The binder covered a patch on bacterial 5-carboxymethyl-2-hydroxymuconate isomerase where two helices run out into loops, presenting histidine and proline rings alongside glutamates and aliphatic side chains. Every structure and binding outcome here was computed, and none was measured.

Target sequence: MPHFVVDCSAEILQHHSEEAIALQLHRVAAASDLFDIGDIKVRLNPYAKYLVGGKPEPFIHVFASIMQGRTIEQRAALSRAVVEKLVELFPHVPNIAMNVSEFEKATYCNRSMLQPPC

Starting binder: GPSRSWSDAYADAARSLVALFPEKAGLYRADPERFKEEMLRELRERGRRAAGDPELAKAYASIVRRLGAVKPDPEEFEEFMAINRRVVEVALRR

This is the structural model for those sequences.
Amino acid sequence: MPHFVVDCSAEILQHHSEEAIALQLHRVAAASDLFDIGDIKVRLNPYAKYLVGGKPEPFIHVFASIMQGRTIEQRAALSRAVVEKLVELFPHVPNIAMNVSEFEKATYCNRSMLQPPC
Amino acid sequence: GPSRSWSDAYADAARSLVALFPEKAGLYRADPERFKEEMLRELRERGRRAAGDPELAKAYASIVRRLGAVKPDPEEFEEFMAINRRVVEVALRR
């Protein structure tokens, strides 16, 4: 149920493969102990054209969406851990950030919730 | 005056880091703590000499801070160096 969507400049893929970046982010999310490992979803959207402050400077932004019920402190620790990993991998990229938003449990649905009653 | 992007300034400082590493190769396996201390000392000195180029000075400070957090063992140094070598390689292709 947690989603980590990485919007980024395609330039960063010259430094690490998309698969390696996704795996590293998966590992950081797993190490947080906030999620069932099998539920963690990571994907990248590399952009060929982009502006930061009016210039084509490299950037990385992670949009994380997780189920409600984690504390502010847990969400802040998650974003810090992910950003720290990205700074380690991409020290030349000045604009690296992450936000954490929540799903409302009452409006969330997945395939398993649709199991028919017997 | 002339300004440079963070990426260019970082690549220039990383080039210095990469050039220093092979000079100390024997030391980094034999005495990783001493290797780390000597590398930090040299990078700090280069950062001070770069005071007239603020982005370059900040780039040296960033490398010093990050290297300072690396555990003093060969595998950790190799991971740190591999990232910075790639930054230099990509910058040279431009």

At the start, Trp6, Ser7 and Tyr10 on binder helix 1 met the target loop carrying Pro91, His92 and Pro94. Arg66 on binder helix 3 reached target Glu88 and Pro91. Binder helix 4 laid Ile83, Arg86, Val87 and Val90 along a strip running from that region to target Gln14 and His15. All mutations were in the binder, each made on the best design so far, which I'll call the working design.

The first design had methionine in place of Tyr10 and glycine in place of Arg86, and by the model's reckoning it bound far more weakly than the start. Tyr10 had rested against target Pro91 and His92, while Arg86 had touched target His15 and hydrogen-bonded to the Gln14 backbone. The variant could not be docked reliably, and either loss may have been responsible.

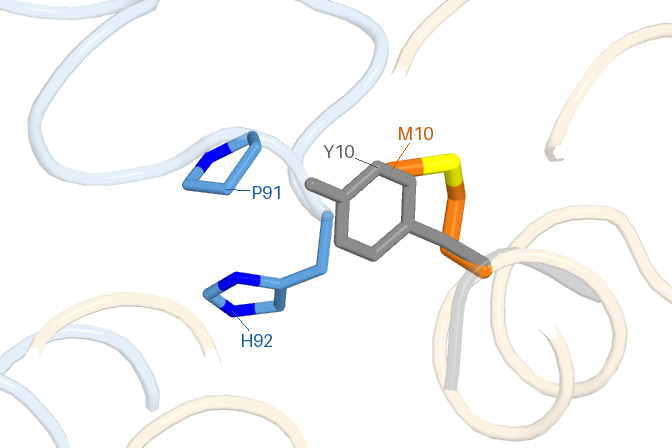
Methionine in place of Tyr10, overlaid on the earlier pose, with the old side chain gray, the new one orange, and target Pro91 and His92 blue. The close-ups each come from a single predicted structure, whose polar contacts are dashed; some don't hold up in repeat predictions, and the text doesn't count them.

With valine in place of Ile83 and phenylalanine in place of Val87, predicted binding worsened sharply. Ile83 had nestled against target Glu88, Leu89 and Pro91, and binder Val87 against target His92. No dependable binding mode emerged, perhaps because shrinking one side chain and enlarging its neighbour spoiled the fit of helix 4.

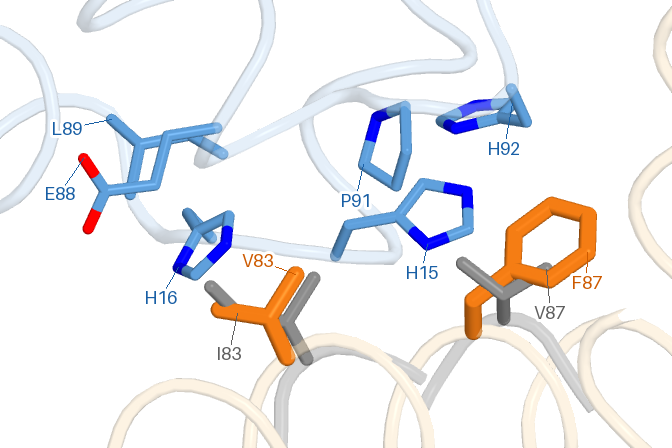
Valine in place of Ile83 and phenylalanine in place of Val87, near target His15, Leu89, Pro91 and His92.

With leucine in place of Trp6, modelled recognition of the target was far poorer. The tryptophan had covered target His92 and Pro94 and donated a hydrogen bond to the Pro91 backbone. Leucine offers neither a flat ring nor a donor, and the binder's placement became uncertain.

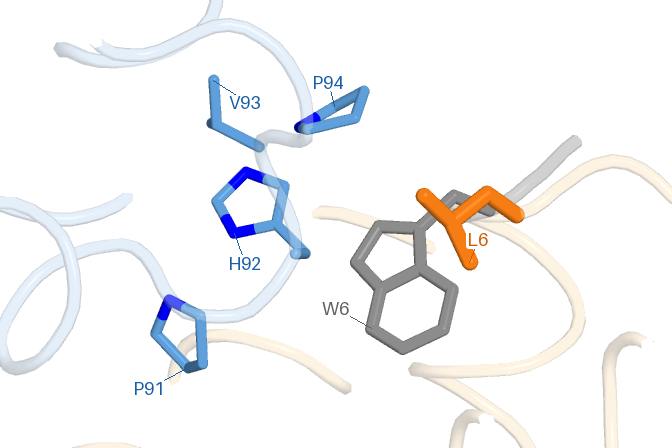
Leucine in place of Trp6, overlaid on the earlier pose beside target Pro91, His92 and Pro94.

Next came tyrosine in place of Trp6 and isoleucine in place of Arg66, which the model judged a stronger binder. Tyr6 kept a ring against target His92 and Pro94, though without the hydrogen bond. Ile66 exchanged arginine's contacts with target Glu88 and Pro91 for a nonpolar one with target Val87. Either mutation could have supplied the gain, and both entered the working design.

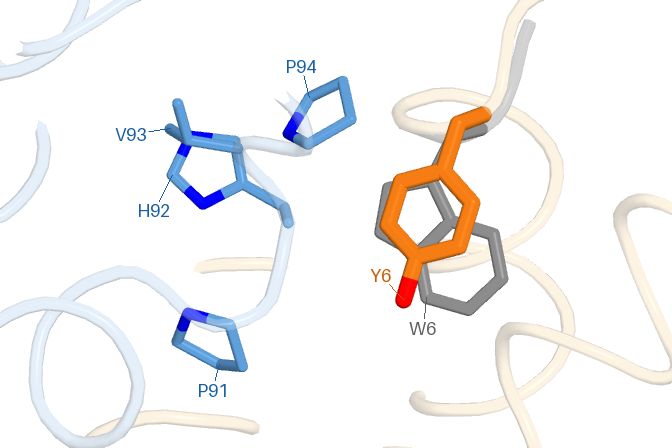
Tyrosine in place of Trp6, beside target Pro91, His92 and Pro94.

For leucine in place of Ile83 and isoleucine in place of Val87, the computed verdict was much worse binding. Leu83 kept target Pro91 but lost Leu89, while Ile87 reached target His15 and Pro91 as well as His92. Binder Ile66 also came off target Val87, suggesting that small shape changes on helix 4 could disturb packing elsewhere.

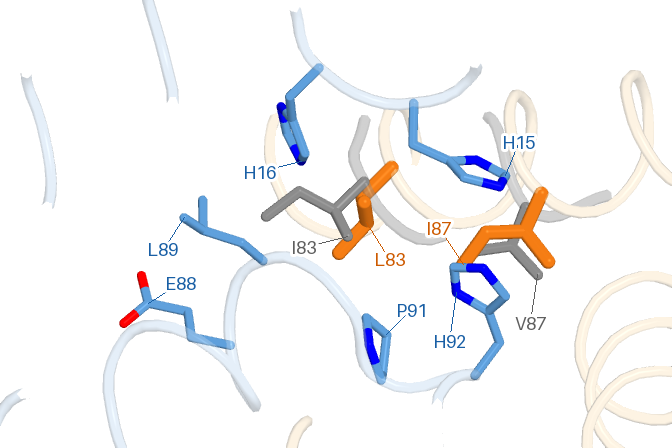
Leucine in place of Ile83 and isoleucine in place of Val87, with target His15, Leu89, Pro91 and His92.

In the design with leucine in place of Val87 and glutamate in place of Arg94, predicted recognition fell steeply. Leu87 added target His15 and Pro91 to valine's His92 contact, and position 94 had no lasting contact either way. The leucine may have crowded the site, although the charge reversal could also have mattered.

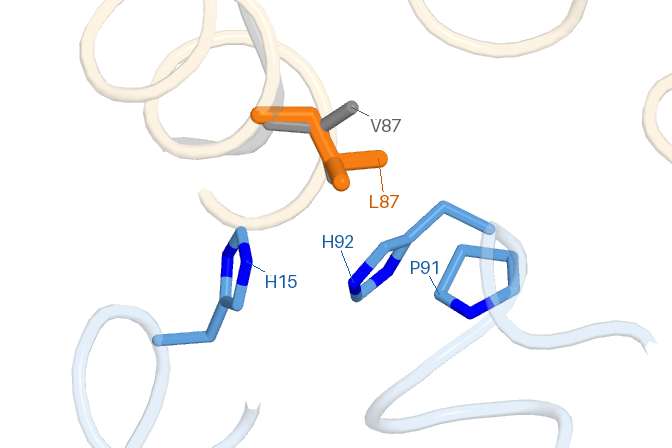
Leucine in place of Val87, among target His15, Pro91 and His92.

Threonine in place of Ser7 made a stronger binder than the working design, according to the model. It preserved serine's hydrogen bond to the backbone of target His92 and added packing against His92 and Pro58, plausibly through its extra methyl group. Binder Tyr6 also gained a hydrogen bond to the target Pro91 backbone. Thr7 was carried forward.

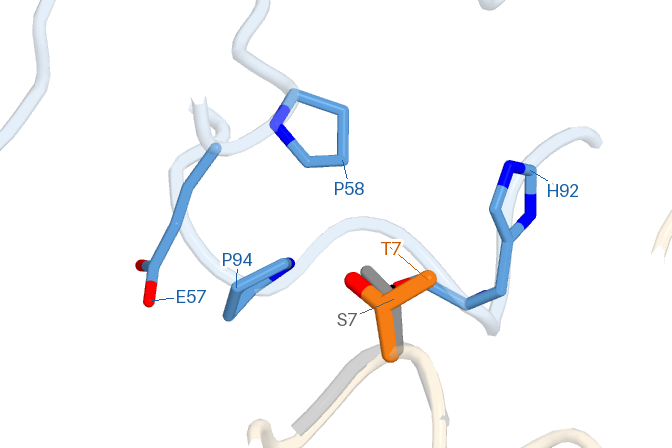
Threonine in place of Ser7, near target Pro58, His92 and Pro94.

With phenylalanine in place of Tyr6 and tryptophan in place of Thr7, computed binding worsened greatly. Phe6 still lay against target His92 and Pro94, and Trp7 touched target Glu11, Pro58 and His92. However, both hydrogen bonds to the loop backbone vanished and the binder shifted, possibly to accommodate the bulky indole.

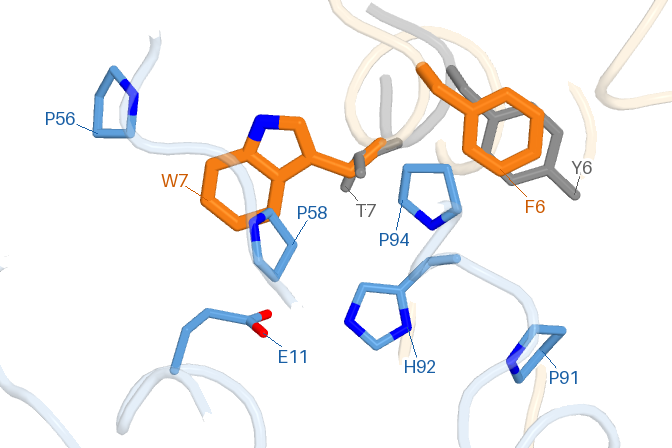
Phenylalanine in place of Tyr6 and tryptophan in place of Thr7, with target Glu11, Pro58, His92 and Pro94.

Tyrosine in place of Met81 and histidine in place of Asn84 gave poorer predicted recognition. Position 81 stayed off the target, while His84 pressed against target Pro91, which asparagine had only grazed. Binder Tyr6 lost its hydrogen bond, and binder Glu79 came close to target Glu88, so repulsion may have offset the added packing.

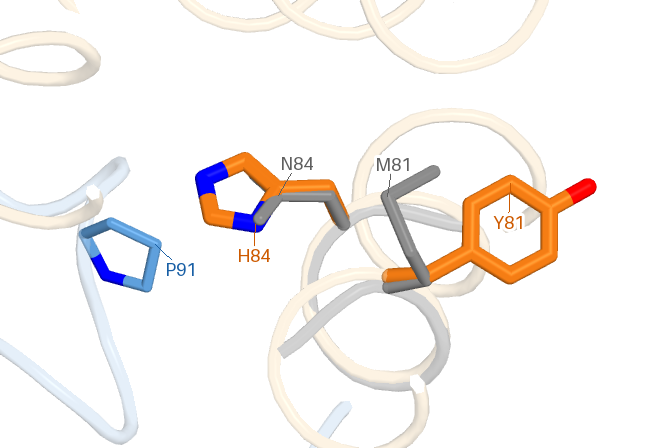
Histidine in place of Asn84 and tyrosine in place of Met81, with target Pro91.

Serine in place of Ala30 was, by the model's estimate, about as good a binder as the working design. Neither residue engaged the target. Contacts appeared between binder Ile66 and target Pro91 and between binder Arg86 and target His15, but brought no clear benefit, and the alanine stayed.

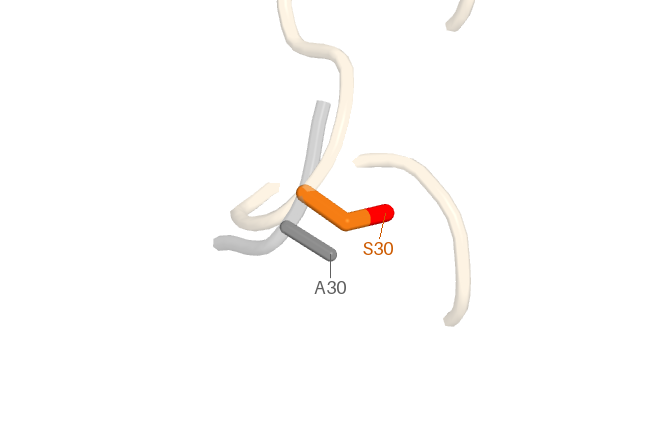
Serine in place of Ala30, with no target residue near enough to draw.

With arginine in place of both Ala69 and Ala82, predicted binding improved. Neither alanine had held a contact with the target. Arg69 now formed a salt bridge from helix 3 to target Glu84, Arg82 brushed target His16, and binder Ile66 picked up target Pro91. The salt bridge seemed the likeliest explanation, but the arginines were not tried separately. Both joined the working design.

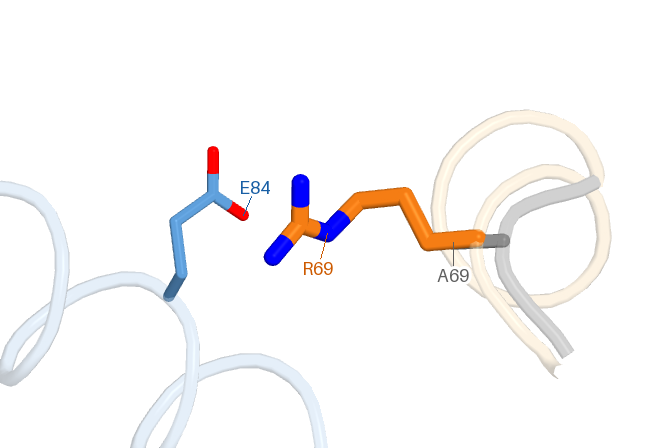
Arginine in place of Ala69, with target Glu84.

Tryptophan in place of Tyr10 and valine in place of Ile66 left modelled recognition far poorer. Trp10 met target Pro91 and His92 as tyrosine had, but the shorter Val66 lost Pro91 and scarcely reached target Val87. Binder Tyr6 also lost its hydrogen bond. Thinner packing at 66, extra bulk at 10, or both could have been the cause.

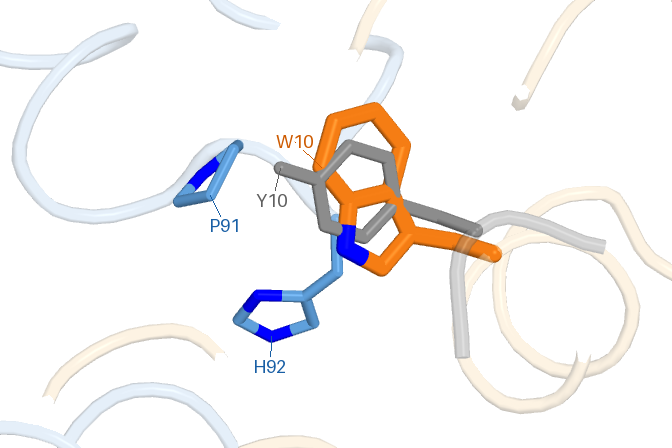
Tryptophan in place of Tyr10, beside target Pro91 and His92.

The design with isoleucine in place of Arg69 and leucine in place of Ile83 was computed to be a far weaker binder. Ile69 leaned on target Glu88 but could not replace the salt bridge to Glu84. Leu83 only skimmed target His16, Glu88 and Leu89, whereas isoleucine had sat against Leu89 and Pro91. Leucine's different branching again appeared to fit less well.

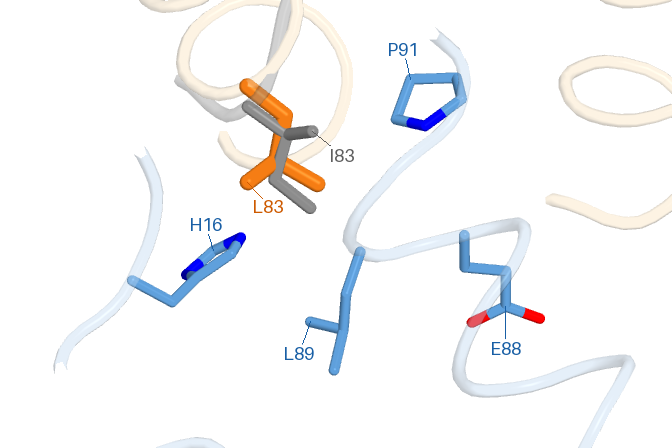
Leucine in place of Ile83, near target His16, Glu88, Leu89 and Pro91.

For aspartate in place of Ile66 and alanine in place of Arg69, the predicted verdict was a large loss of binding. Asp66 gave up target Val87 and hardly met Pro91, while the Glu84 salt bridge and binder Tyr6's hydrogen bond both disappeared. A carboxylate probably suited this nonpolar spot badly, though its cost could not be separated from the arginine's removal.

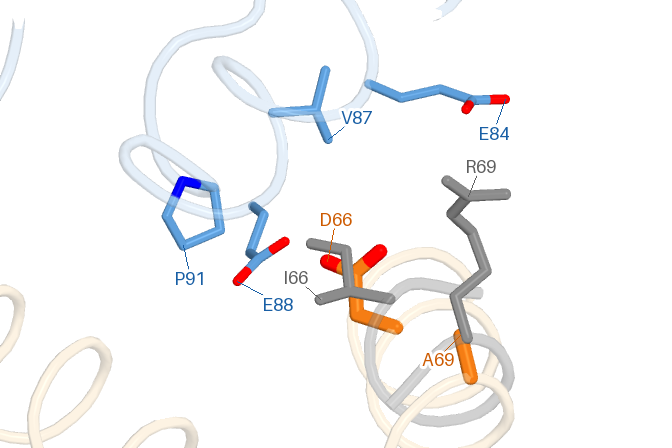
Aspartate in place of Ile66 and alanine in place of Arg69, with target Glu84, Val87, Glu88 and Pro91.

With phenylalanine in place of Val87 and valine in place of Arg93, recognition was expected to be much poorer. Phe87 touched target His15 in addition to His92, and position 93 had no stable contact before or after. Every larger residue tried at binder position 87 had accompanied a steep drop, hinting at limited room, although always alongside a second mutation.

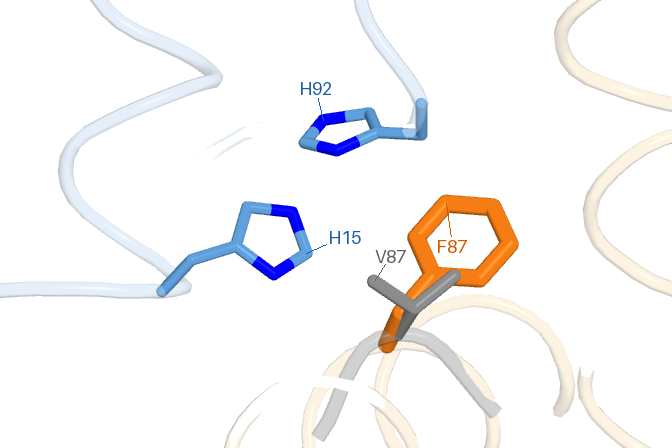
Phenylalanine in place of Val87, beside target His15 and His92.

Glutamate in place of Arg86 made a weaker binder than the working design in the model. Both side chains made only glancing contact with target Gln14 and His15, so the contacts did not explain the result. Longer-range electrostatics may have played a part.

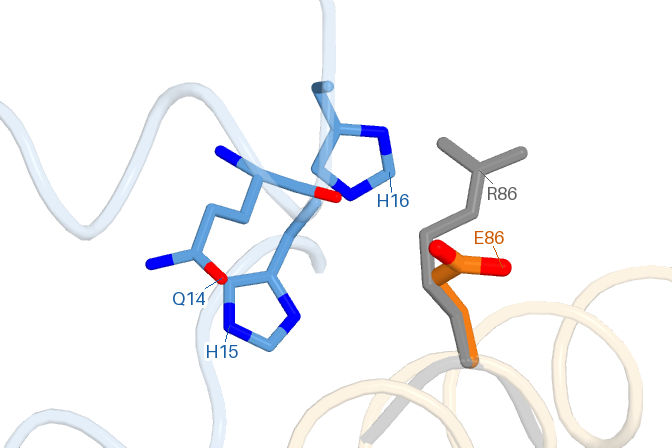
Glutamate in place of Arg86, near target Gln14, His15 and His16.

With methionine in place of Tyr6 and glutamine in place of Val90, computed binding dropped heavily. Met6 retained target Pro94 but lost His92 and the hydrogen bond to Pro91. Gln90 kept valine's contacts with target Gln14 and His15. Given the earlier leucine result at position 6, the missing ring was the likelier culprit.

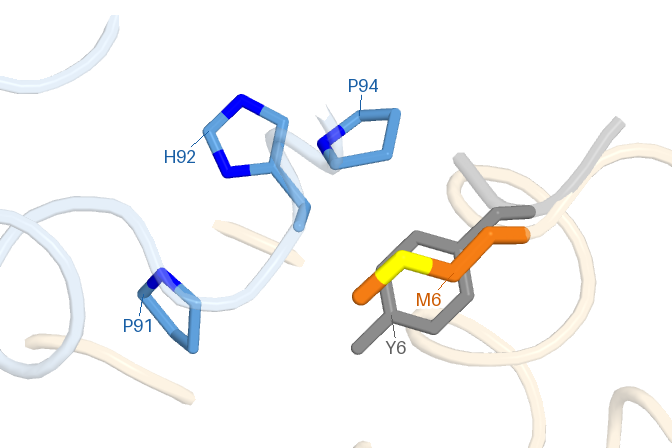
Methionine in place of Tyr6, with target Pro91, His92 and Pro94.

With phenylalanine in place of Tyr6 alone, predicted recognition was essentially intact, and the working design kept its tyrosine. Phe6 held target His92 and Pro94 without the hydrogen bond to Pro91, and binder Arg65 drew near the like-charged target Arg80. The ring therefore seemed to matter more than the hydroxyl, which also pointed to Trp7 as the problem in the earlier pairing.

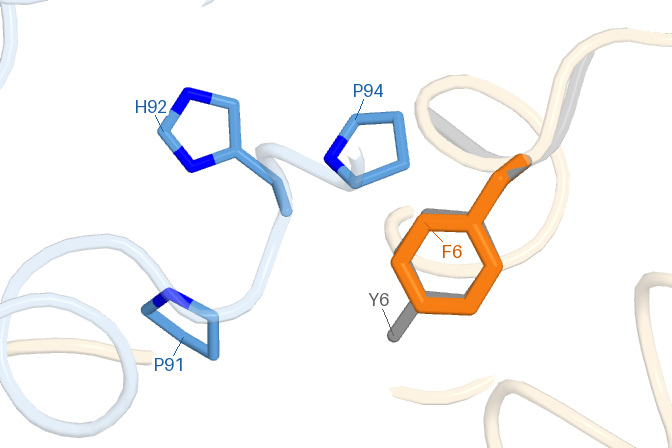
Phenylalanine in place of Tyr6, beside target Pro91, His92 and Pro94.

The best design overall carried tyrosine in place of Trp6, threonine in place of Ser7, isoleucine in place of Arg66, and arginine in place of both Ala69 and Ala82. It was predicted to bind far better than the start, with a confidently modelled interface.

Final binder: GPSRSYTDAYADAARSLVALFPEKAGLYRADPERFKEEMLRELRERGRRAAGDPELAKAYASIVRILGRVKPDPEEFEEFMRINRRVVEVALRR

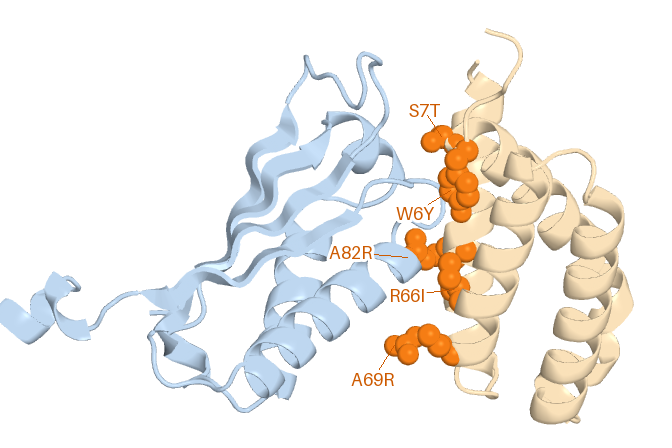
The whole final complex, with the target pale blue, the binder pale orange, and side chains that differ from the start as orange spheres.

For this target, the predictions favored a binder that surrounded the loop carrying Pro91, His92 and Pro94. On binder helix 1, that meant an aromatic ring at 6, a threonine at 7 hydrogen-bonded to the target His92 backbone, and tyrosine retained at 10. On helix 3, they favored isoleucine at 66 against target Val87 and Pro91, with arginine at 69 reaching target Glu84. On helix 4, the preferred set was compact and beta-branched: Ile83 against target Leu89 and Pro91, Val87 against target His92, and Val90 against target Gln14 and His15.

Among binder mutations to avoid, the clearest were leucine at 6 and glutamate at 86, since each lowered predicted binding by itself. Paired mutations argued less directly against bulk at 7, 10 or 87, leucine at 83, a shorter or acidic residue at 66, and removal of Arg69. Several disfavored designs touched additional target residues, so the predictions appeared to reward a matching shape more than extra contact.